Edits to a minibinder against a MazEF toxin

The target is the mRNA-degrading endonuclease toxin of a MazEF toxin-antitoxin module from Streptosporangiaceae.

Target sequence: MSPGDVWIVKHPVYGSEQVVLLSGALYNRQARVVFAAPVRTLVDSQGYSVPLSRGGYAAIDSMRMLAREDLIEQAGRLEEMDVTQIKIVLSVIFDLDID

Starting binder: SRSLREILEELAERIENVEDPEDVVKVIIEVREENPDPESQAILGVLIFYFFFDDDETDAEKRKKYVKKLADMPDEKKERMVEIMEEIMKKH

Structure prediction before any mutation:
């Protein structure tokens, strides 16, 4: 379970949804909860979104914590350019600079 | 109730001599479990997904540097990060 991996997860209202993992592999291996953002088909003009090479977008401003047990099955992985764009959007959201 | 700087400085001390990046991450998980209050969860969450996002490129020394960098940020900036992260955490 690595950042950029796309998973189908349990959703308490809709049954299931797709998410992209945002937390690192070393963390995901050890933690009870992981960080993920929804993968959606329509761009949300109100938030930070990353258009994906595979189609749809990652809604970074809607990220949440998920229990590892809610991860049902892996549905794919983002291209590295999409992962890099996600990191850029996170820097903008938190007004951060990284060396 | 500890300040955000004090929690991050404790984390920096606990990882100071840790050489394995997986063990650095383990200590962060332990500190989160010890500090269930929302503000601590939020600031440690910023470390996890933002500063530690690139696990393949982030060795133990770089992780220690990020912890110190966050600890040393102005209080106003840490408070803004907490507000953003707490709002994100509410969205599930």
């Amino acid at each position: 379970m690595s950042p950029g991996d796309v998973w189908i997860v349990k959703h308490p209202v809709y049954g299931s949804e797709q998410v992209v993992l945002l937390s690192g592999a070393l963390y995901n291996r050890q933690a009870r909860v992981v960080f993920a953002a929804p993968v959606r088909t329509l761009v949300d003009s109100q938030g930070y979104s990353v258009p994906l090479s595979r189609g749809g977008y990652a809604a970074i401003d809607s990220m949440r914590m998920l229990a590892r047990e809610d991860l049902i099955e892996q549905a794919g992985r983002l291209e590295e350019m999409d992962v890099t764009q996600i990191k850029i959007v996170l820097s903008v959201i938190f007004d951060l600079d990284i060396d | 109730s500890r300040s955000l700087r004090e929690i991050l400085e404790e984390l920096a001390e606990r990882i100071e001599n840790v050489e394995d990046p997986e063990d650095v991450v383990k200590v962060i998980i332990e500190v989160r479990e010890e500090n269930p209050d929302p503000e601590s969860q939020a600031i440690l969450g910023v470390l996890i997904f933002y500063f530690f996002f690139d696990d393949d490129e982030t060795d133990a020394e770089k992780r220690k540097k990020y912890v110190k960098k966050l600890a040393d940020m102005p209080d106003e900036k840490k408070e803004r990060m907490v507000e953003i992260m707490e709002e994100i955490m509410k969205k599930h």

All structures, and all verdicts on whether an edit strengthens, weakens or preserves binding, are computed rather than measured.

Round 1. Compared with the parent (the best design so far), the binder carrying E22Q+R63V shows a predicted loss of affinity. In binder helix 2, Gln22 keeps a backbone hydrogen bond to target Gln30 and meets target Leu26, but forfeits the salt bridge to target Arg29. In helix 4, Val63 loses the arginine's marginal contact with Leu26. Either edit could be responsible, and neither is kept.

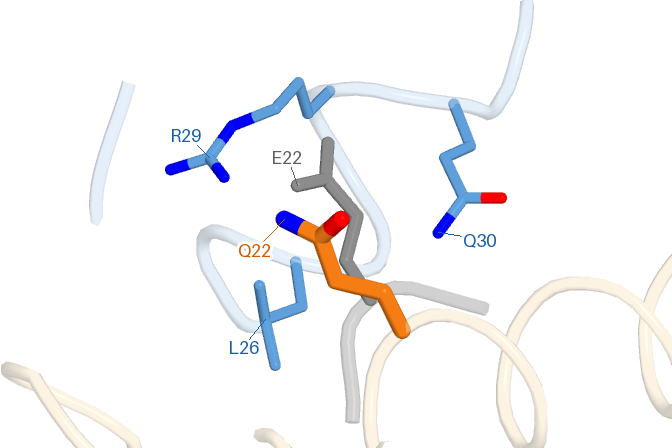
E22Q beside target Leu26, Arg29 and Gln30, with the old side chain gray, the new one orange and target residues blue. Each close-up shows one of several predicted models, with close polar atoms joined by dashes; the text goes by what most predictions agree on, which may be fewer bonds.

Round 2. In terms of predicted binding, I84V is neither a gain nor a loss. The shorter side chain in binder helix 5 still rests against target Phe94 but no longer reaches target Ile93, which suggests that the latter contact is dispensable. The parent stands.

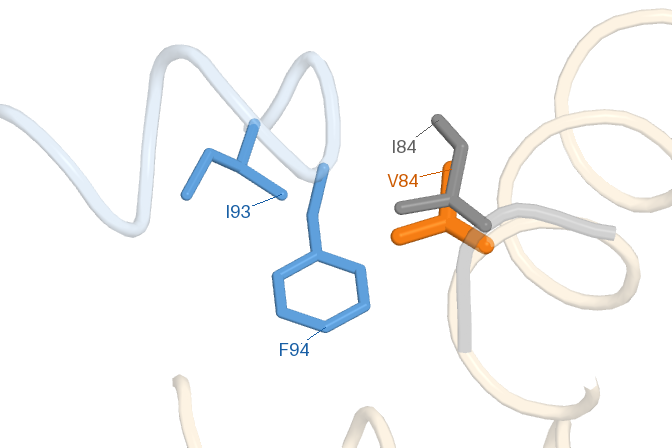
I84V with target Ile93 and Phe94.

Round 3. The R63Y substitution is predicted to be neutral. Binder Tyr63 lies against target Leu26, which the arginine only grazed, while binder Asp55 loses its own contact with that leucine. One contact may simply replace the other, and the edit is not retained.

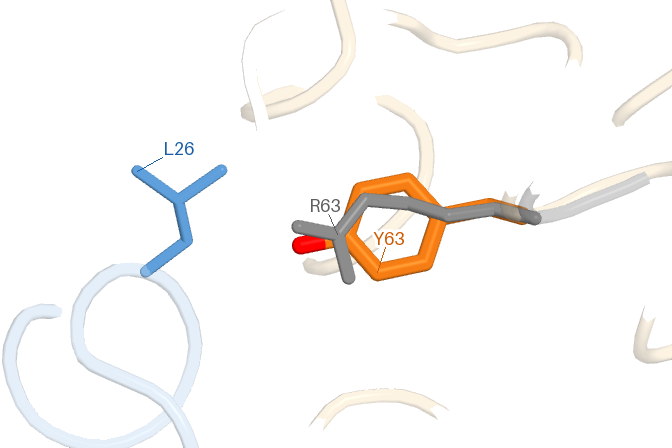
R63Y with target Leu26.

Round 4. With K69N+M85G, the binder is expected to bind less tightly. In binder helix 4, Asn69 gives up the lysine's salt bridge to target Asp99 and hydrogen bond to the target Asp97 backbone. In helix 5, Gly85 all but abandons target Phe35 and Phe94, and glycine also tends to destabilize helices. Both edits are plausibly costly, and both are dropped.

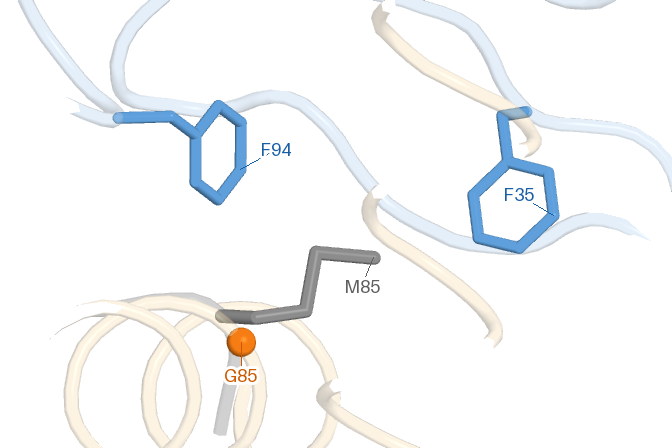
M85G with target Phe35 and Phe94.

Round 5. Relative to the parent, the binder carrying M85V shows lower predicted affinity. Binder Val85 contacts target Phe94 but falls short of target Phe35. Methionine's long, flexible side chain probably matters because it spans both rings, which neither valine nor glycine can do. Met85 stays.

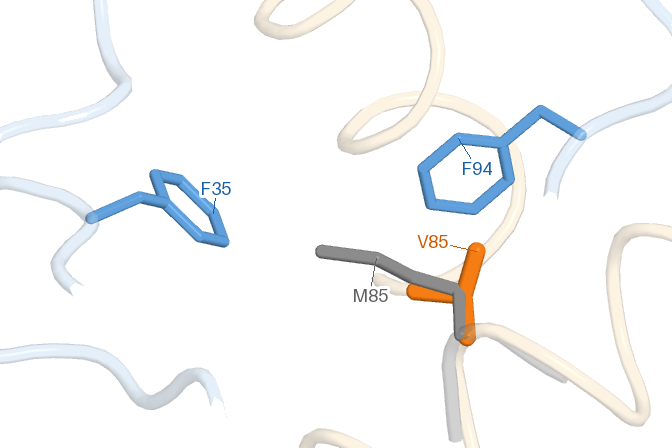
M85V with target Phe35 and Phe94.

Round 6. For predicted binding, D55F is a step backward. Asp55, in a binder loop, sits against target Gly24 and Leu26 and hydrogen-bonds to the backbone of target Ala25 and Leu26. Phe55 makes no lasting contact. Aspartate likely suits the free backbone amides at the start of this target helix, which a phenyl ring cannot satisfy. The edit is discarded.

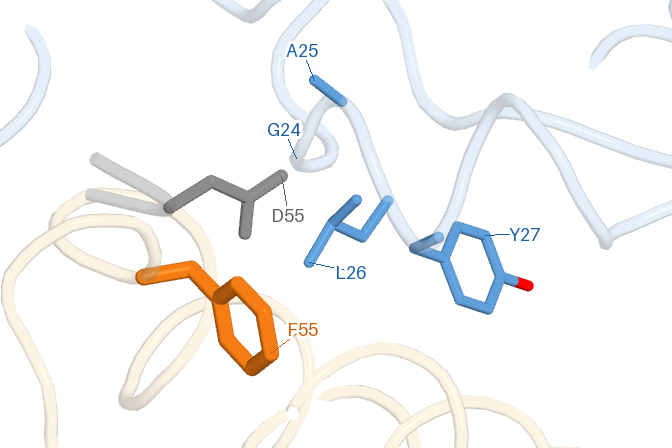
D55F with target Gly24, Ala25, Leu26 and Tyr27.

Round 7. The V25W+Y66W pair is predicted to reduce affinity sharply. In the parent, binder Val25 fits against target Leu26 and Tyr27, while binder Tyr66 brushes target Ile98 and Asp99. The variant cannot be placed reliably on the target, so its contacts are unknown. Crowding by tryptophan is plausible, but cannot be assigned to either position. Neither edit is kept.

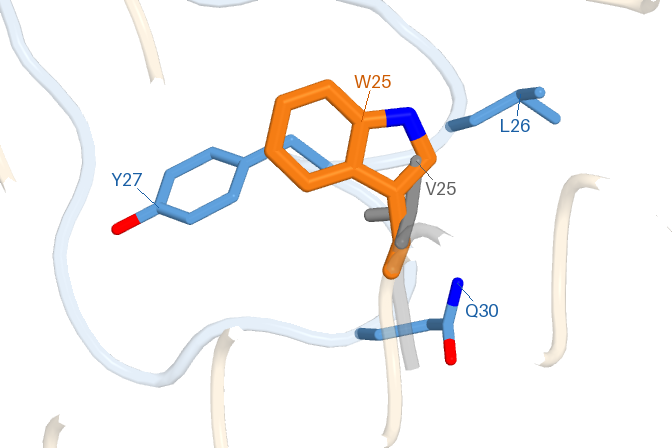
V25W with target Leu26, Tyr27 and Gln30.

Round 8. With I84T, the binder is expected to bind more tightly. Binder Thr84 contacts target Ile93 and Phe94, just as isoleucine did. Further along helix 5, binder Ile88 gains target Asp61, and binder Met89 moves from target Met65 to Phe35 and Met63. Since the similarly sized valine was neutral, the hydroxyl may help the helix settle differently, though the local contacts do not explain the gain. This design becomes the parent.

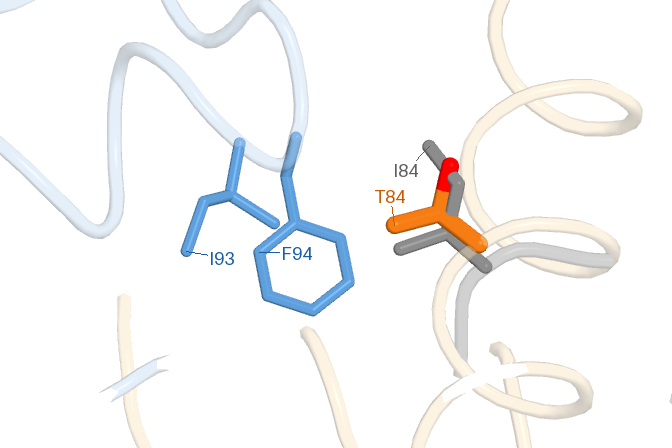
I84T with target Ile93 and Phe94.

Round 9. Against the new parent, the binder carrying K77R shows no change in predicted affinity. In binder helix 5, Arg77 keeps the hydrogen bond to the target Asp95 backbone and adds salt bridges to target Asp95 and Asp97. Meanwhile, binder Asp54 loses its salt bridge to target Lys87, perhaps offsetting them. Lys77 stays.

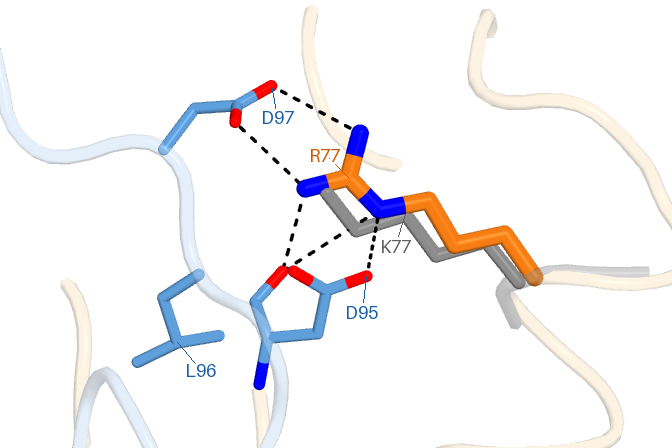
K77R with target Asp95, Leu96 and Asp97.

Round 10. In predicted binding, R32K+D56N is level with the parent. In binder helix 2, Lys32 loses the arginine's hydrogen bond to target Tyr27 and only skims Tyr27 and target Met65. Binder loop position 56 has no persistent contact before or after. The hydrogen bond appears expendable, at least in this combination, and the parent is unchanged.

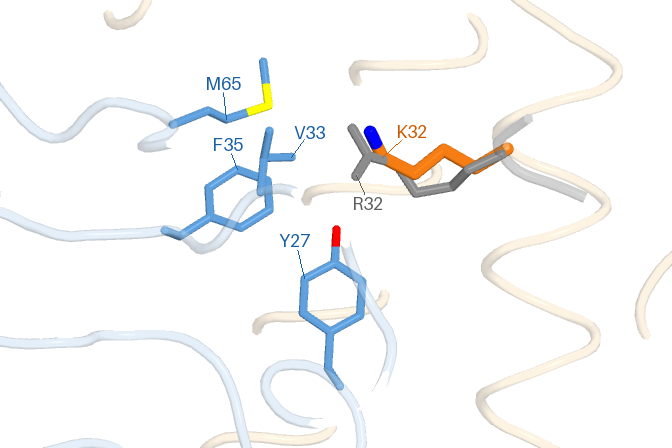
R32K with target Tyr27, Val33, Phe35 and Met65.

Round 11. The E22Q substitution alone is computed to be neutral. Binder Gln22 again keeps the backbone hydrogen bond to target Gln30 and adds contact with target Leu26. This hints that R63V contributed to the loss in round 1, but the present parent already lacks the salt bridge to target Arg29, so the comparison is imperfect. Glu22 stays.

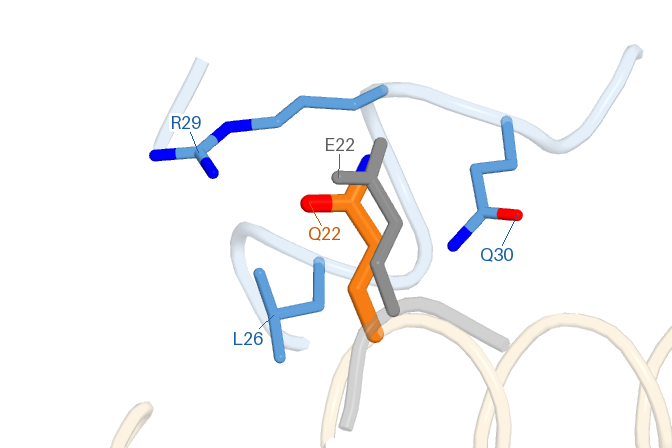
E22Q with target Leu26, Arg29 and Gln30.

Round 12. With F49L+H92N, tighter binding is expected. In binder helix 3, Leu49 retains target Leu22, Phe35, Met63 and Phe94, and gives up target Leu90, which binder Phe53 picks up. At the binder's C-terminus, Asn92 keeps the hydrogen bond to the target Ser62 backbone and adds another to that of Met63, while leaving target Arg64. Better nonpolar fit, the added hydrogen bond or both could account for the gain. The edits are carried forward together.

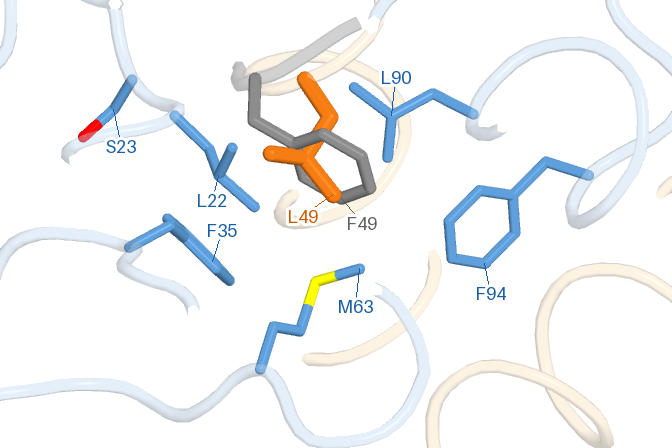
F49L with target Leu22, Ser23, Phe35, Met63, Leu90 and Phe94.

Round 13. Compared with this parent, the binder carrying F53V+N92F shows about the same predicted affinity. In binder helix 3, Val53 preserves contact with target Lys87 and Leu90 and adds target Ile98. Binder Phe92 loses the asparagine's hydrogen bonds and finds no stable partner. Either those bonds matter little or the valine compensates. Neither edit is adopted.

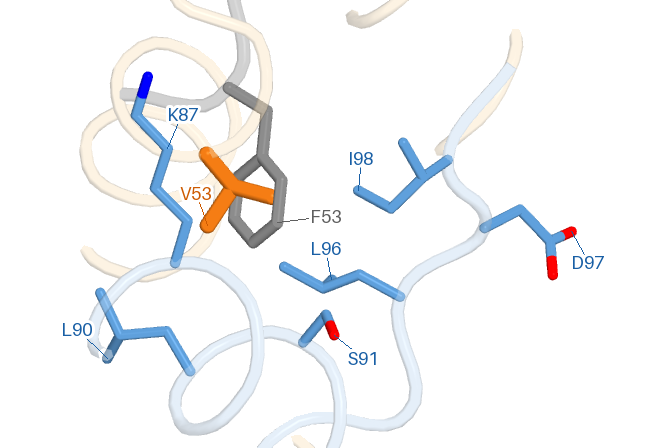
F53V with target Lys87, Leu90 and Ile98.

Round 14. In terms of predicted binding, K26A+I29M is a setback. In binder helix 2, Met29 meets target Tyr27, Gln30 and Ala31, as isoleucine did, and position 26 remains at the fringe of Gln30. These nearly unchanged contacts do not explain the loss or show which edit causes it. The parent is kept.

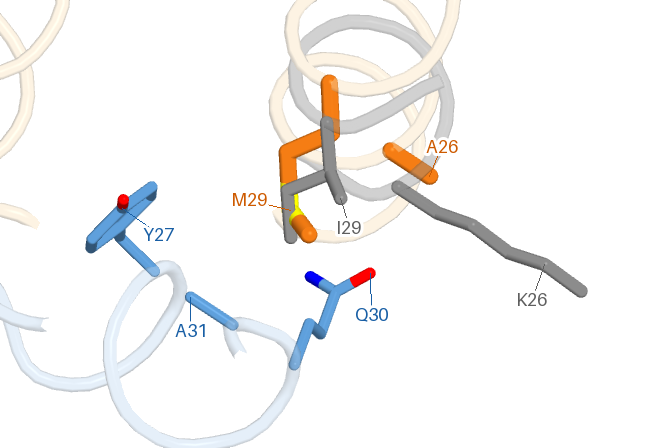
I29M and K26A with target Tyr27, Gln30 and Ala31.

Round 15. The I48W substitution is predicted to reduce affinity greatly. In binder helix 3, Trp48 still contacts target Tyr27 and Phe35, but neighboring binder Leu49 loses target Leu22 and Phe35. The bulky indole probably pries this part of the helix away from the hydrophobic surface, and new contacts elsewhere do not make up for it. Ile48 stays.

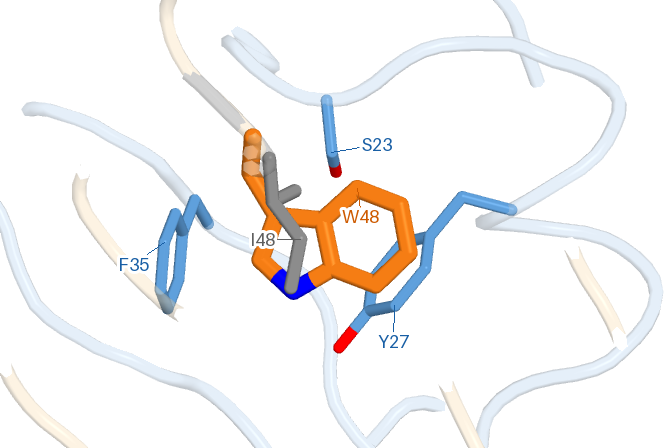
I48W with target Ser23, Tyr27 and Phe35.

Round 16. With E16A, the binder is expected to bind just as tightly. Position 16, in binder helix 1, has no sustained target contact as glutamate or alanine, which likely explains the indifference. The edit is not retained.

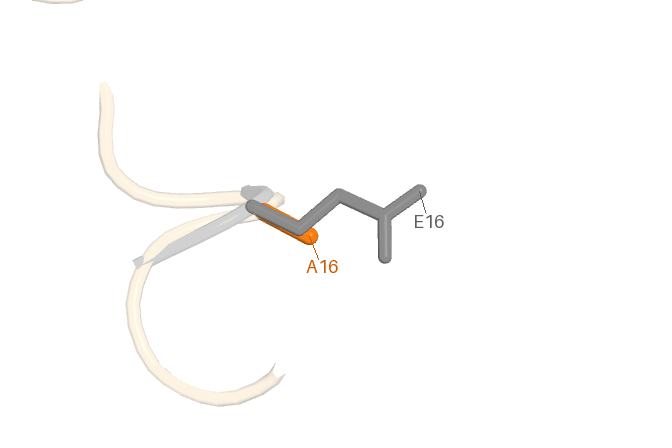
E16A, with no target residue close enough to be drawn.

The best design is that of round 12, carrying F49L+I84T+H92N. Its interface is modelled with confidence, and it is predicted to bind far better than the starting binder.

Final binder: SRSLREILEELAERIENVEDPEDVVKVIIEVREENPDPESQAILGVLILYFFFDDDETDAEKRKKYVKKLADMPDEKKERMVETMEEIMKKN

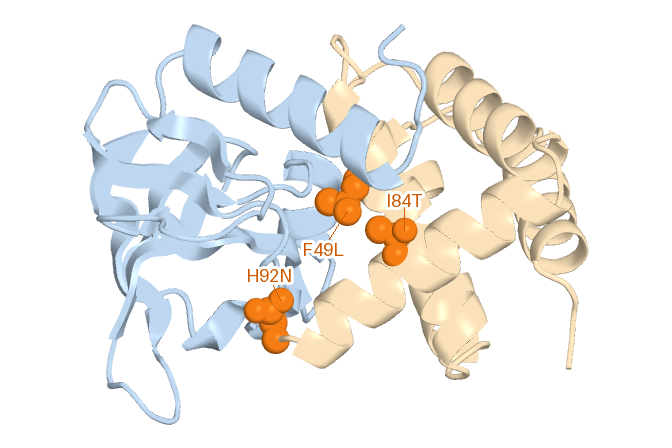
The final complex, with the target pale blue, the binder pale orange and side chains that differ from the start as orange spheres.

The predictions favor a binder that covers the target's hydrophobic surface around Tyr27, Phe35, Met63 and Phe94 with medium-sized nonpolar side chains. Binder Ile48, Leu49, Met85, Ile88 and Met89 form this center, while Val25 and Ile29 flank target Tyr27. Position 85 appears to need methionine's reach, whereas position 84, beside target Phe94, does best with the small, polar threonine. Leu49 and Asn92 are favored as a pair.

At the rim, the models pair binder Glu22 with target Arg29, and binder Lys69, Lys77 and Lys91 with target Asp97, Asp95 and Asp61, respectively, although extra salt bridges from position 77 bring no predicted gain. The backbone near target Ala25 appears to prefer an acidic partner, supplied by binder Asp55 in the starting model and Glu57 in the final one. The predictions argue against tryptophan at binder position 48 or at 25 and 66 together, phenylalanine at 55, and a shortened side chain at 85.